# A minibinder against a DUF4476 protein from Segatella

## The starting design

The target is a DUF4476 domain-containing protein from Segatella, possibly just one domain of it, and the binder is a 68-residue miniprotein. Nothing here has been assayed: the structures and all effects on binding are a model's predictions.

Target sequence: MLLLTLLLTVFSLNATAASRRTVERGMTKQQVTDILGKPKAASFDQAGTRWEYIKGRLIDNYDIHIRVEFDARDRVVNYQETIIPRGDNRNADILVPDDGFRRPAPGFYAGCLSEEEFAIVSNSITKANFDDNKLALVEVASLRSLFTCRQCARLLQLFSFSDAKLKALRFMARQIVDPQNAYDIYQAFTFDSDRDKAARLIHDLQN

Starting design: MVTIEYLVDEDGRTVLKVESEDGRILYIRLIGPVRPEFFEEVAIPVVEIIVRRYLAANGGKPFFLRRR

A model of the two together, with the target as the first chain:
Amino acid sequence: MLLLTLLLTVFSLNATAASRRTVERGMTKQQVTDILGKPKAASFDQAGTRWEYIKGRLIDNYDIHIRVEFDARDRVVNYQETIIPRGDNRNADILVPDDGFRRPAPGFYAGCLSEEEFAIVSNSITKANFDDNKLALVEVASLRSLFTCRQCARLLQLFSFSDAKLKALRFMARQIVDPQNAYDIYQAFTFDSDRDKAARLIHDLQN
Amino acid sequence: MVTIEYLVDEDGRTVLKVESEDGRILYIRLIGPVRPEFFEEVAIPVVEIIVRRYLAANGGKPFFLRRR
Repeated sequence: MLLLTLLLTVFSLNATAASRRTVERGMTKQQVTDILGKPKAASFDQAGTRWEYIKGRLIDNYDIHIRVEFDARDRVVNYQETIIPRGDNRNADILVPDDGFRRPAPGFYAGCLSEEEFAIVSNSITKANFDDNKLALVEVASLRSLFTCRQCARLLQLFSFSDAKLKALRFMARQIVDPQNAYDIYQAFTFDSDRDKAARLIHDLQN
Repeated sequence: MVTIEYLVDEDGRTVLKVESEDGRILYIRLIGPVRPEFFEEVAIPVVEIIVRRYLAANGGKPFFLRRR
């Protein structure tokens, strides 16, 4: 009994760590295969390669359609997820976090968090016990809001570890309205190496 | 009134199914897994912000969240 419990715990931690990996720009075909498996369809042209996946769900409400595009050097340049509702869900819509590839329509985010909304987000993050749970709250908030650098900095200071701060910043960075104030964000990091990573992240997602 | 159902897809990602009384459905798909008890206890106020903003942009109507 106890040995089985320990094996399940270790297996779950490894699976959780692996399941948090996502396709990122610049990945090789092998790296994408390690994350998503073999594609259902592939197509090619002079610009590169496109891989397509359709992942069914145990719950009959939707399928996930994933499209990955590689450039001529076989590096990821585009990734898109689309939920395809089935049956009675034809009036469904979808929100997904910014993946760094998508170009949302103007007005999609509905502006920065208001003072009241920020207090709610900040309070919820404070109540969360672990950085992974805090990270999930930043992810949710990023679905439909913009951020000021001050808002980002204050939320990041609620995290304990720099790697989690960088992950949280990745969700917000494209949606920063005042990136010239990024110095406020760097103050949330103790070490210059992490500040350099944060600066690179903001530059890459803003451009 | 809005209801929220917590789902986990086969990749281990959390999916929130938000359903309004008039039959509109919004799926929110997060990158990583989130424990259901954390979600019910802590995350609802933040999800409510996002749902309100989504509904306002799409000719929004008043709604209230409840747990399932």

The binder's third strand pairs with the target backbone at D93 and L95, while its helix lies against the target's helical surface around V121, L137 and V140. Binder D9, E10 and D11 form an acidic turn beside target K55 and R57. Each design below modifies the running best and is compared with it.

## The acidic turn, the third strand and the helix

The first design carries E10D. Binder E10 packs against target R57 and forms a salt bridge with it. Computed against the running best, the outcome is flat for binding, and the substitution is not kept. D10 retains the salt bridge without the packing, which suggests that a shorter acid serves about as well.

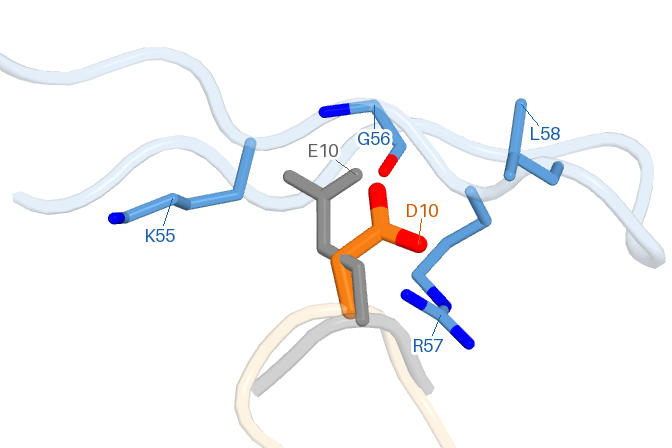
E10D beside target K55, G56, R57 and L58, with the old side chain in gray, the new one in orange and target residues in blue. These views use one predicted model apiece and draw its polar contacts as dashes; a bond that most other predictions lack is treated as absent in the text.

R53W and Y54W come together in the helix. Binder R53 hydrogen-bonds to the target backbone at Y109 through C112 and at R144, packs on A110 and R144, and forms a salt bridge with E117. Binder Y54 packs and hydrogen-bonds against target D93. The pair makes predicted binding much weaker. W53 fills the site and hydrogen-bonds to target E117, but the backbone bonds and salt bridge vanish as the pose shifts. W54 keeps only its hydrogen bond. An indole, uncharged and with a single donor, is probably a poor replacement for arginine, though either substitution could contribute.

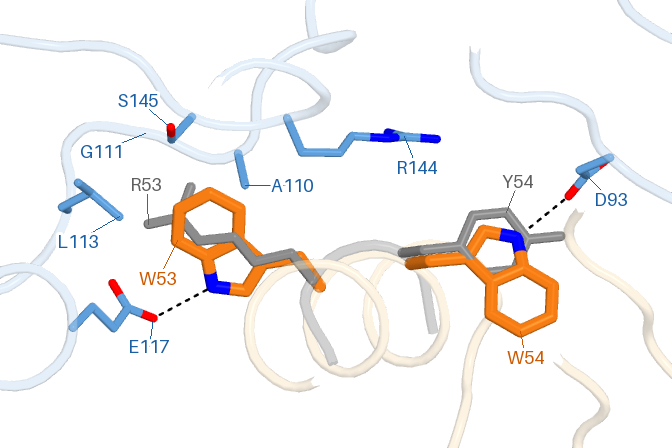
R53W and Y54W among target D93, A110, G111, E117 and R144.

R29A and L30A shorten neighbors in the third strand. Binder R29 packs on target I64 and I83, forms a salt bridge with E81 and pairs with the L95 backbone, while binder L30 rests on target E139 and V140. The predicted effect on binding is strongly negative. A29 holds no lasting contact, A30 only grazes target E139, and the binder moves. Methyl groups seem too small to seat the strand, although the two losses cannot be separated.

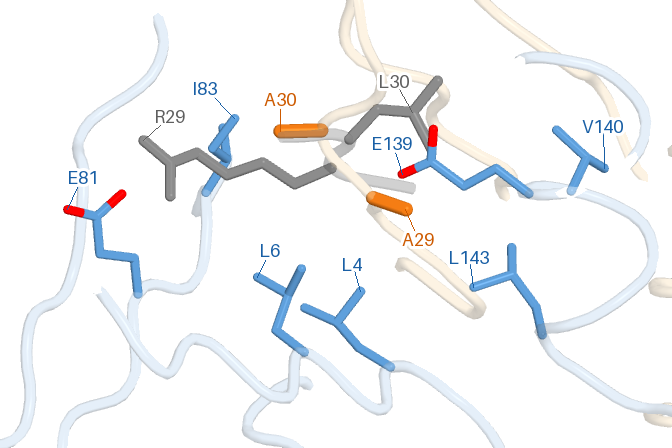
R29A and L30A near target E81, I83, E139 and V140.

The next design combines E10A, at the acid that meets target R57, with K17D, at a second-strand lysine that just brushes target N89. Upon these substitutions, the complex is predicted to form far less readily. Neither new residue stays in contact, and the binder adopts a different pose. Unlike aspartate, alanine removes the charge at position 10, but the charge reversal at 17 could also be responsible.

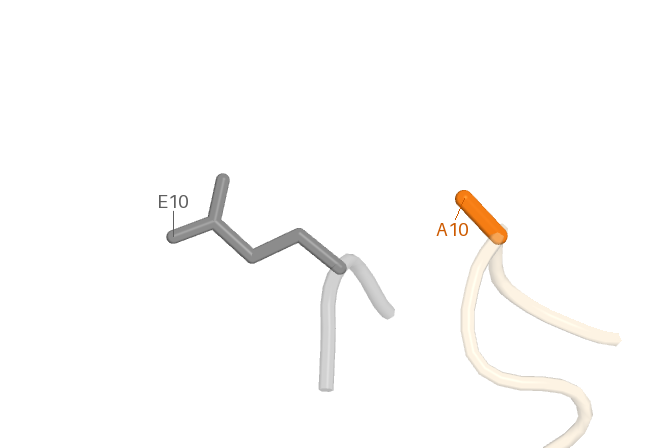
E10A, with the old binder laid onto the new pose and no target residue near enough to draw.

A43V and I49Y both enlarge helix residues. Binder A43 lightly touches target L137, and binder I49 packs on target E117 and I120. Computed against the running best, the outcome is strongly negative for binding. No reliable pose emerges, so there are no new contacts to interpret. The tyrosine may crowd the target, or the β-branched valine may sit poorly in the helix.

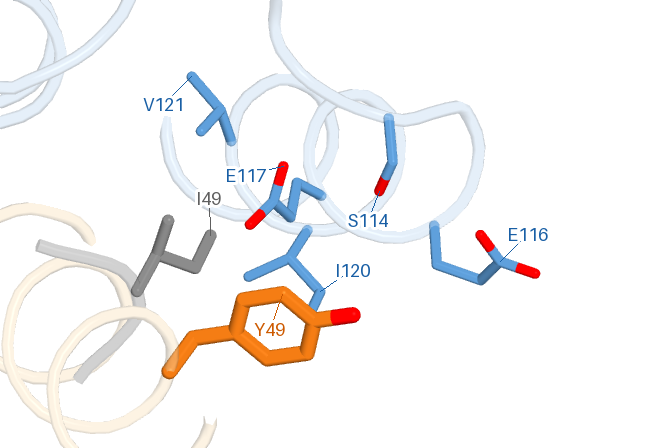
I49Y, with the variant laid onto the earlier pose, near target E117, I120 and V121.

L30T alone alters the leucine resting on target E139 and V140. It makes predicted binding weaker. T30 has no sustained contact, and in the shifted pose binder D11 and R13 lose salt bridges to target R57 and E81, respectively. Leucine's longer nonpolar side chain appears to help position the strand. The starting design remains the running best.

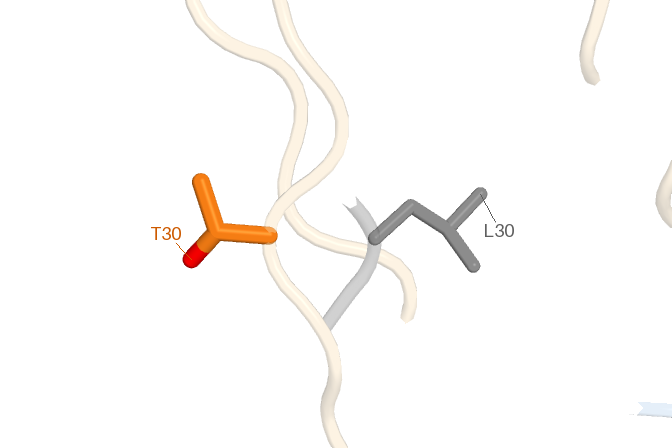
L30T, with the old binder laid onto the new pose and no target residue within drawing range.

## The helix approach and the sheet

F38Y and A43M lie on either side of the start of the helix. Binder F38 packs on target A128, N133 and L137, while A43 scarcely reaches L137. The predicted effect on binding is positive, and this design becomes the running best, carrying both substitutions forward. Y38 merely skims target N129, but M43 packs on target A136, L137 and V140. The pose adjusts, bringing binder V15 onto target I83 and binder R35 onto target F130. Flexible, nonpolar methionine suits this hydrophobic patch and plausibly explains the gain, though neither substitution is tested alone.

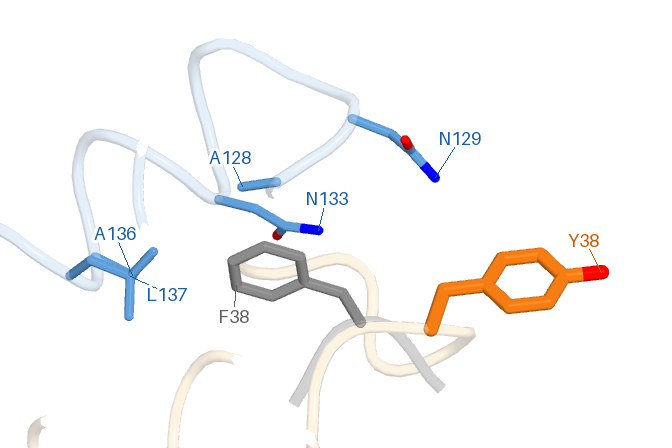
F38Y near target A128, N129, N133, A136 and L137.

L26V and L30K change two third-strand leucines, which now pack on target L95 and E139, respectively. Upon this pair, the complex is expected to form much less readily. V26 loses contact, and K30 barely meets target E139 in the shifted pose, forming no salt bridge despite its opposite charge. Lost leucine packing is a likely cause, at either position or both.

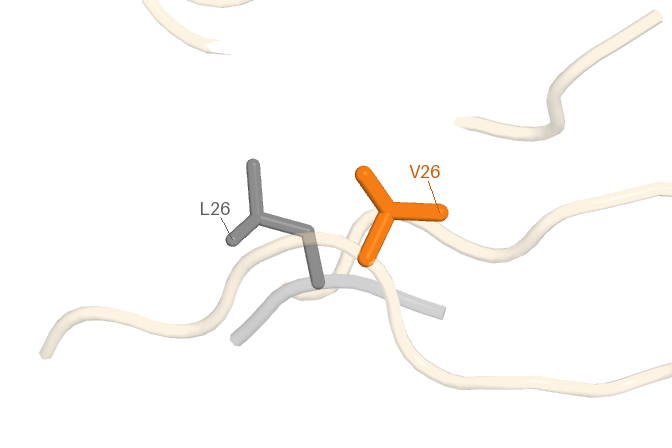
L26V, with the old binder laid onto the new pose and no target residue close enough to show.

V15A trims the second-strand valine that packs on target I83. Computed against the running best, the outcome is negative for binding. A15 no longer holds contact, the pose moves, and binder D11 loses its salt bridge with target R57. Valine favors β-strands and offers more nonpolar surface, so it may support both the sheet and the interface.

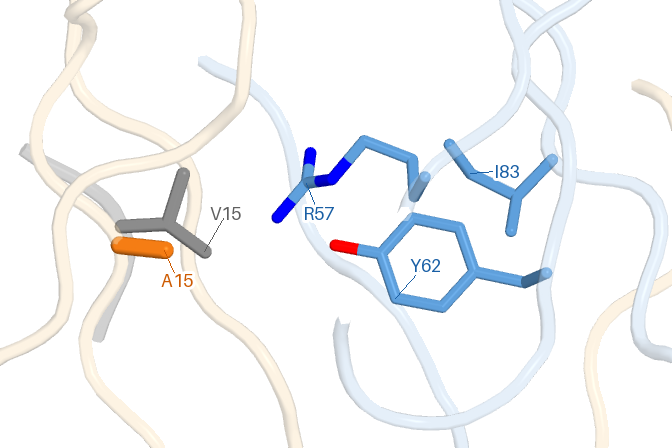
V15A near target R57, Y62 and I83.

L30V is paired with R53S. Binder L30 packs on target E139, and R53 bonds to the target backbone around G111 and to E117. The pair makes predicted binding far weaker. V30 still packs on target E139, but S53 hydrogen-bonds only to target R144, and the pose shifts. The missing arginine network is the more visible loss, although valine may share the cost.

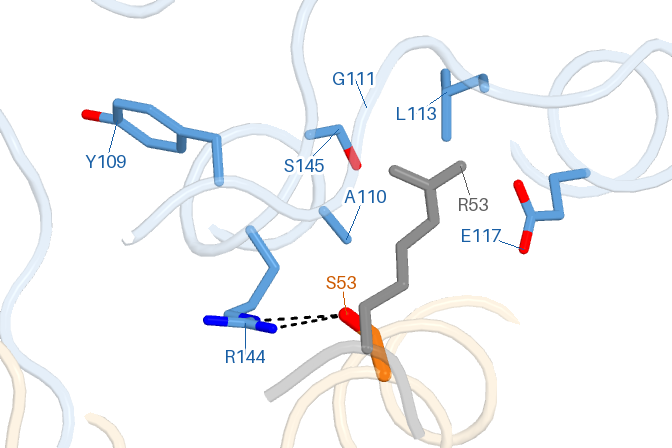
R53S among target Y109, A110, G111, E117 and R144.

## The connecting loop and the helix

G32T adds a side chain to the loop after the third strand, where glycine hardly touches target E139. The predicted effect on binding is positive, and T32 joins Y38 and M43 in the running best. It packs on target D132, L135 and A136 and hydrogen-bonds to E139 through both backbone and side chain. Threonine seems well matched to this mixed surface, offering a methyl group for packing and a hydroxyl for the carboxylate. It may also stiffen the loop.

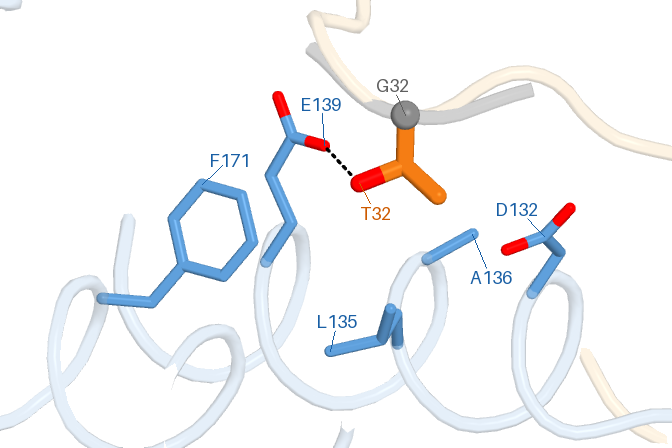
G32T beside target D132, L135, A136 and E139.

E41D shortens a helix residue that has no persistent contact with the target. Upon this substitution, the complex is predicted to form about as readily, and the running best stands. D41 also stays clear of the target. The pose shifts and other contacts come and go, but exchanging one acid for another off the interface apparently matters little.

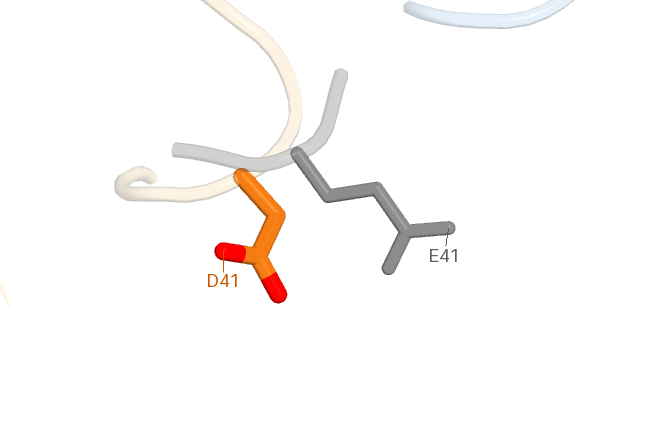
E41D, with no target residue near enough to draw.

V34E puts a charge in the loop, where valine lightly touches target N133 and A136. Computed against the running best, the outcome is negative for binding. E34 finds no steady partner, and in the shifted pose binder T32 loses its packing on target D132. That contact is also lost with E41D, so it hardly explains the result. The acid may disturb the loop or be unwelcome near the target's own acids.

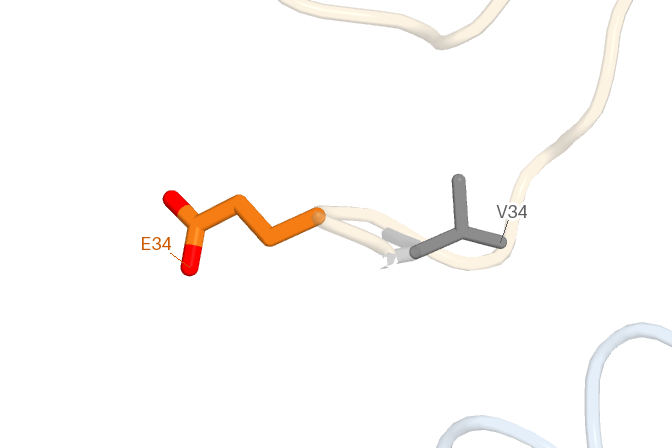
V34E, with the old binder laid onto the new pose and no target residue in drawing range.

I25K accompanies R53G. Binder I25 packs on target A92 and pairs with the D93 backbone, while R53 engages target E117 and the backbone of G111, C112 and R144. Together they make predicted binding weaker. K25 keeps those strand contacts and adds hydrogen bonds to target N89 and the D88 backbone. G53 only brushes target R144, and the pose moves. The lysine's new bonds may offset some of the arginine's loss, but their separate effects are unknown.

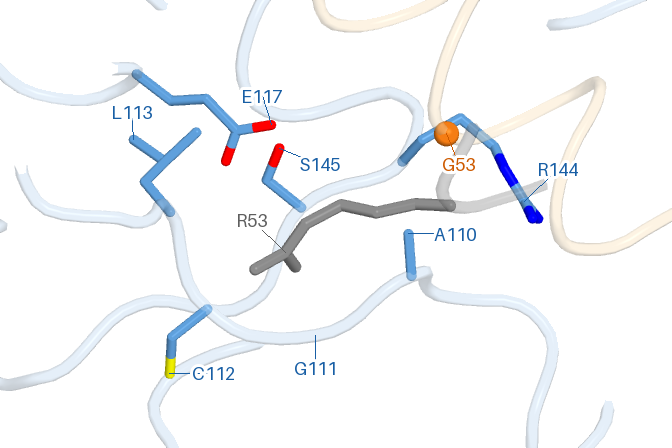
R53G near target A110, G111, C112, E117 and R144.

A56R lengthens a helix residue that makes no regular contact with the target. The predicted effect on binding is neutral, and the substitution is not kept. R56 just reaches target A110. Arginine here finds no hydrogen-bonding partner, so it probably has little to add.

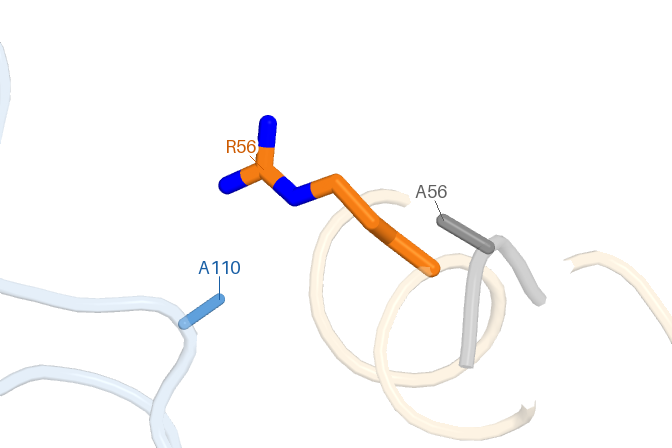
A56R near target A110.

## The strand edge and the hydrophobic patch

L30R replaces the leucine packed against target E139. Upon this substitution, the complex is predicted to form far less readily. The binder moves, and R30 forms a salt bridge with target D63 instead, close to the like charge of target R86. Binder I25 loses its backbone pairing with target D93. As with lysine, a nearby glutamate does not make this a good place for a positive charge, and leucine's shape seems to matter more.

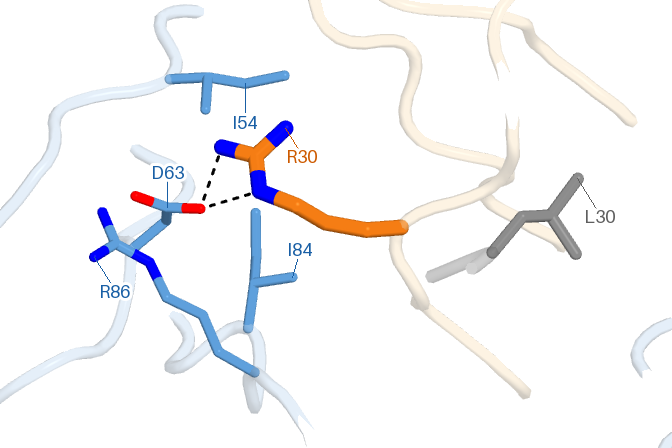
L30R, with the old binder laid onto the new pose, near target I54, D63, I84 and R86.

R35L comes with M43I. Binder R35 packs on target F130 and makes a backbone hydrogen bond to N133, while binder M43 covers target A136, L137 and V140. Computed against the running best, the outcome is flat for binding, and neither is kept. In a shifted pose, L35 retains target F130 without the hydrogen bond, and I43 retains target L137 and V140. Most of the nonpolar packing survives, which may be why little changes.

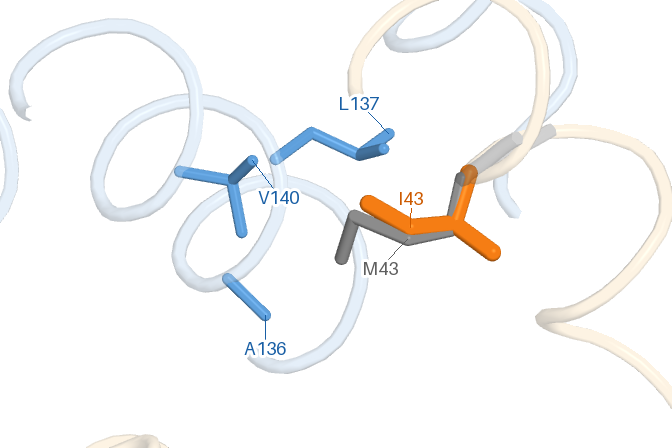
M43I against target A136, L137 and V140.

## What the target wants

The best design overall carries G32T, F38Y and A43M. It is predicted to bind far better than the starting design, with a confidently modelled interface.

Final design: MVTIEYLVDEDGRTVLKVESEDGRILYIRLITPVRPEYFEEVMIPVVEIIVRRYLAANGGKPFFLRRR

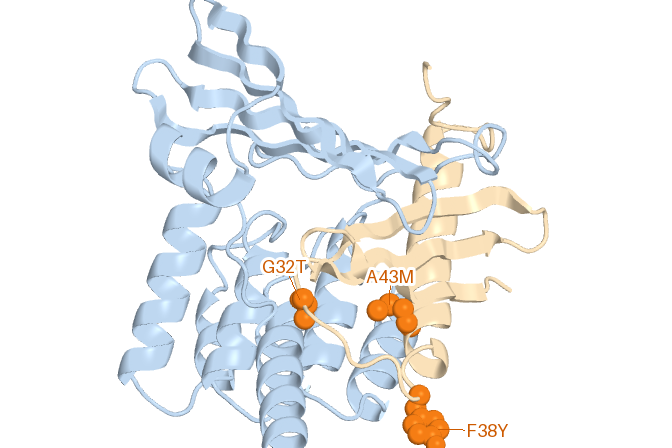
The final complex, with the target in pale blue, the binder in pale orange and the side chains that differ from the start as orange spheres.

The predictions favor a nonpolar helix face, with binder V42, M43, V46, I49 and I50 covering the target surface around I120, V121, L137 and V140. Position 43 appears to want a sizable hydrophobic residue, either methionine or, judging from one paired design, isoleucine. Binder Y38 has no steady contact in the final complex, so its own value is uncertain. At binder position 53, arginine's reach to target E117 and the backbone around G111 is worth keeping: every design lacking it fares worse, although each also has a second substitution.

Along the sheet, the predictions favor preserving the pairing with target D93, valine at binder position 15 and leucine at 30, where every replacement tried belongs to a poorer design. Binder L26 and R29, and an acid at 10 facing target R57, also look worth keeping, on the weaker evidence of paired substitutions. In the connecting loop, threonine at binder position 32 gives the clearest single gain, combining packing with hydrogen bonds to target E139.

The changes to avoid are a charged or short polar side chain at binder position 30, glutamate at 34, and trimming the side chains that seat the strands. Binder positions 41 and 56, which lie off the interface, tolerate the substitutions tried but offer no predicted gain.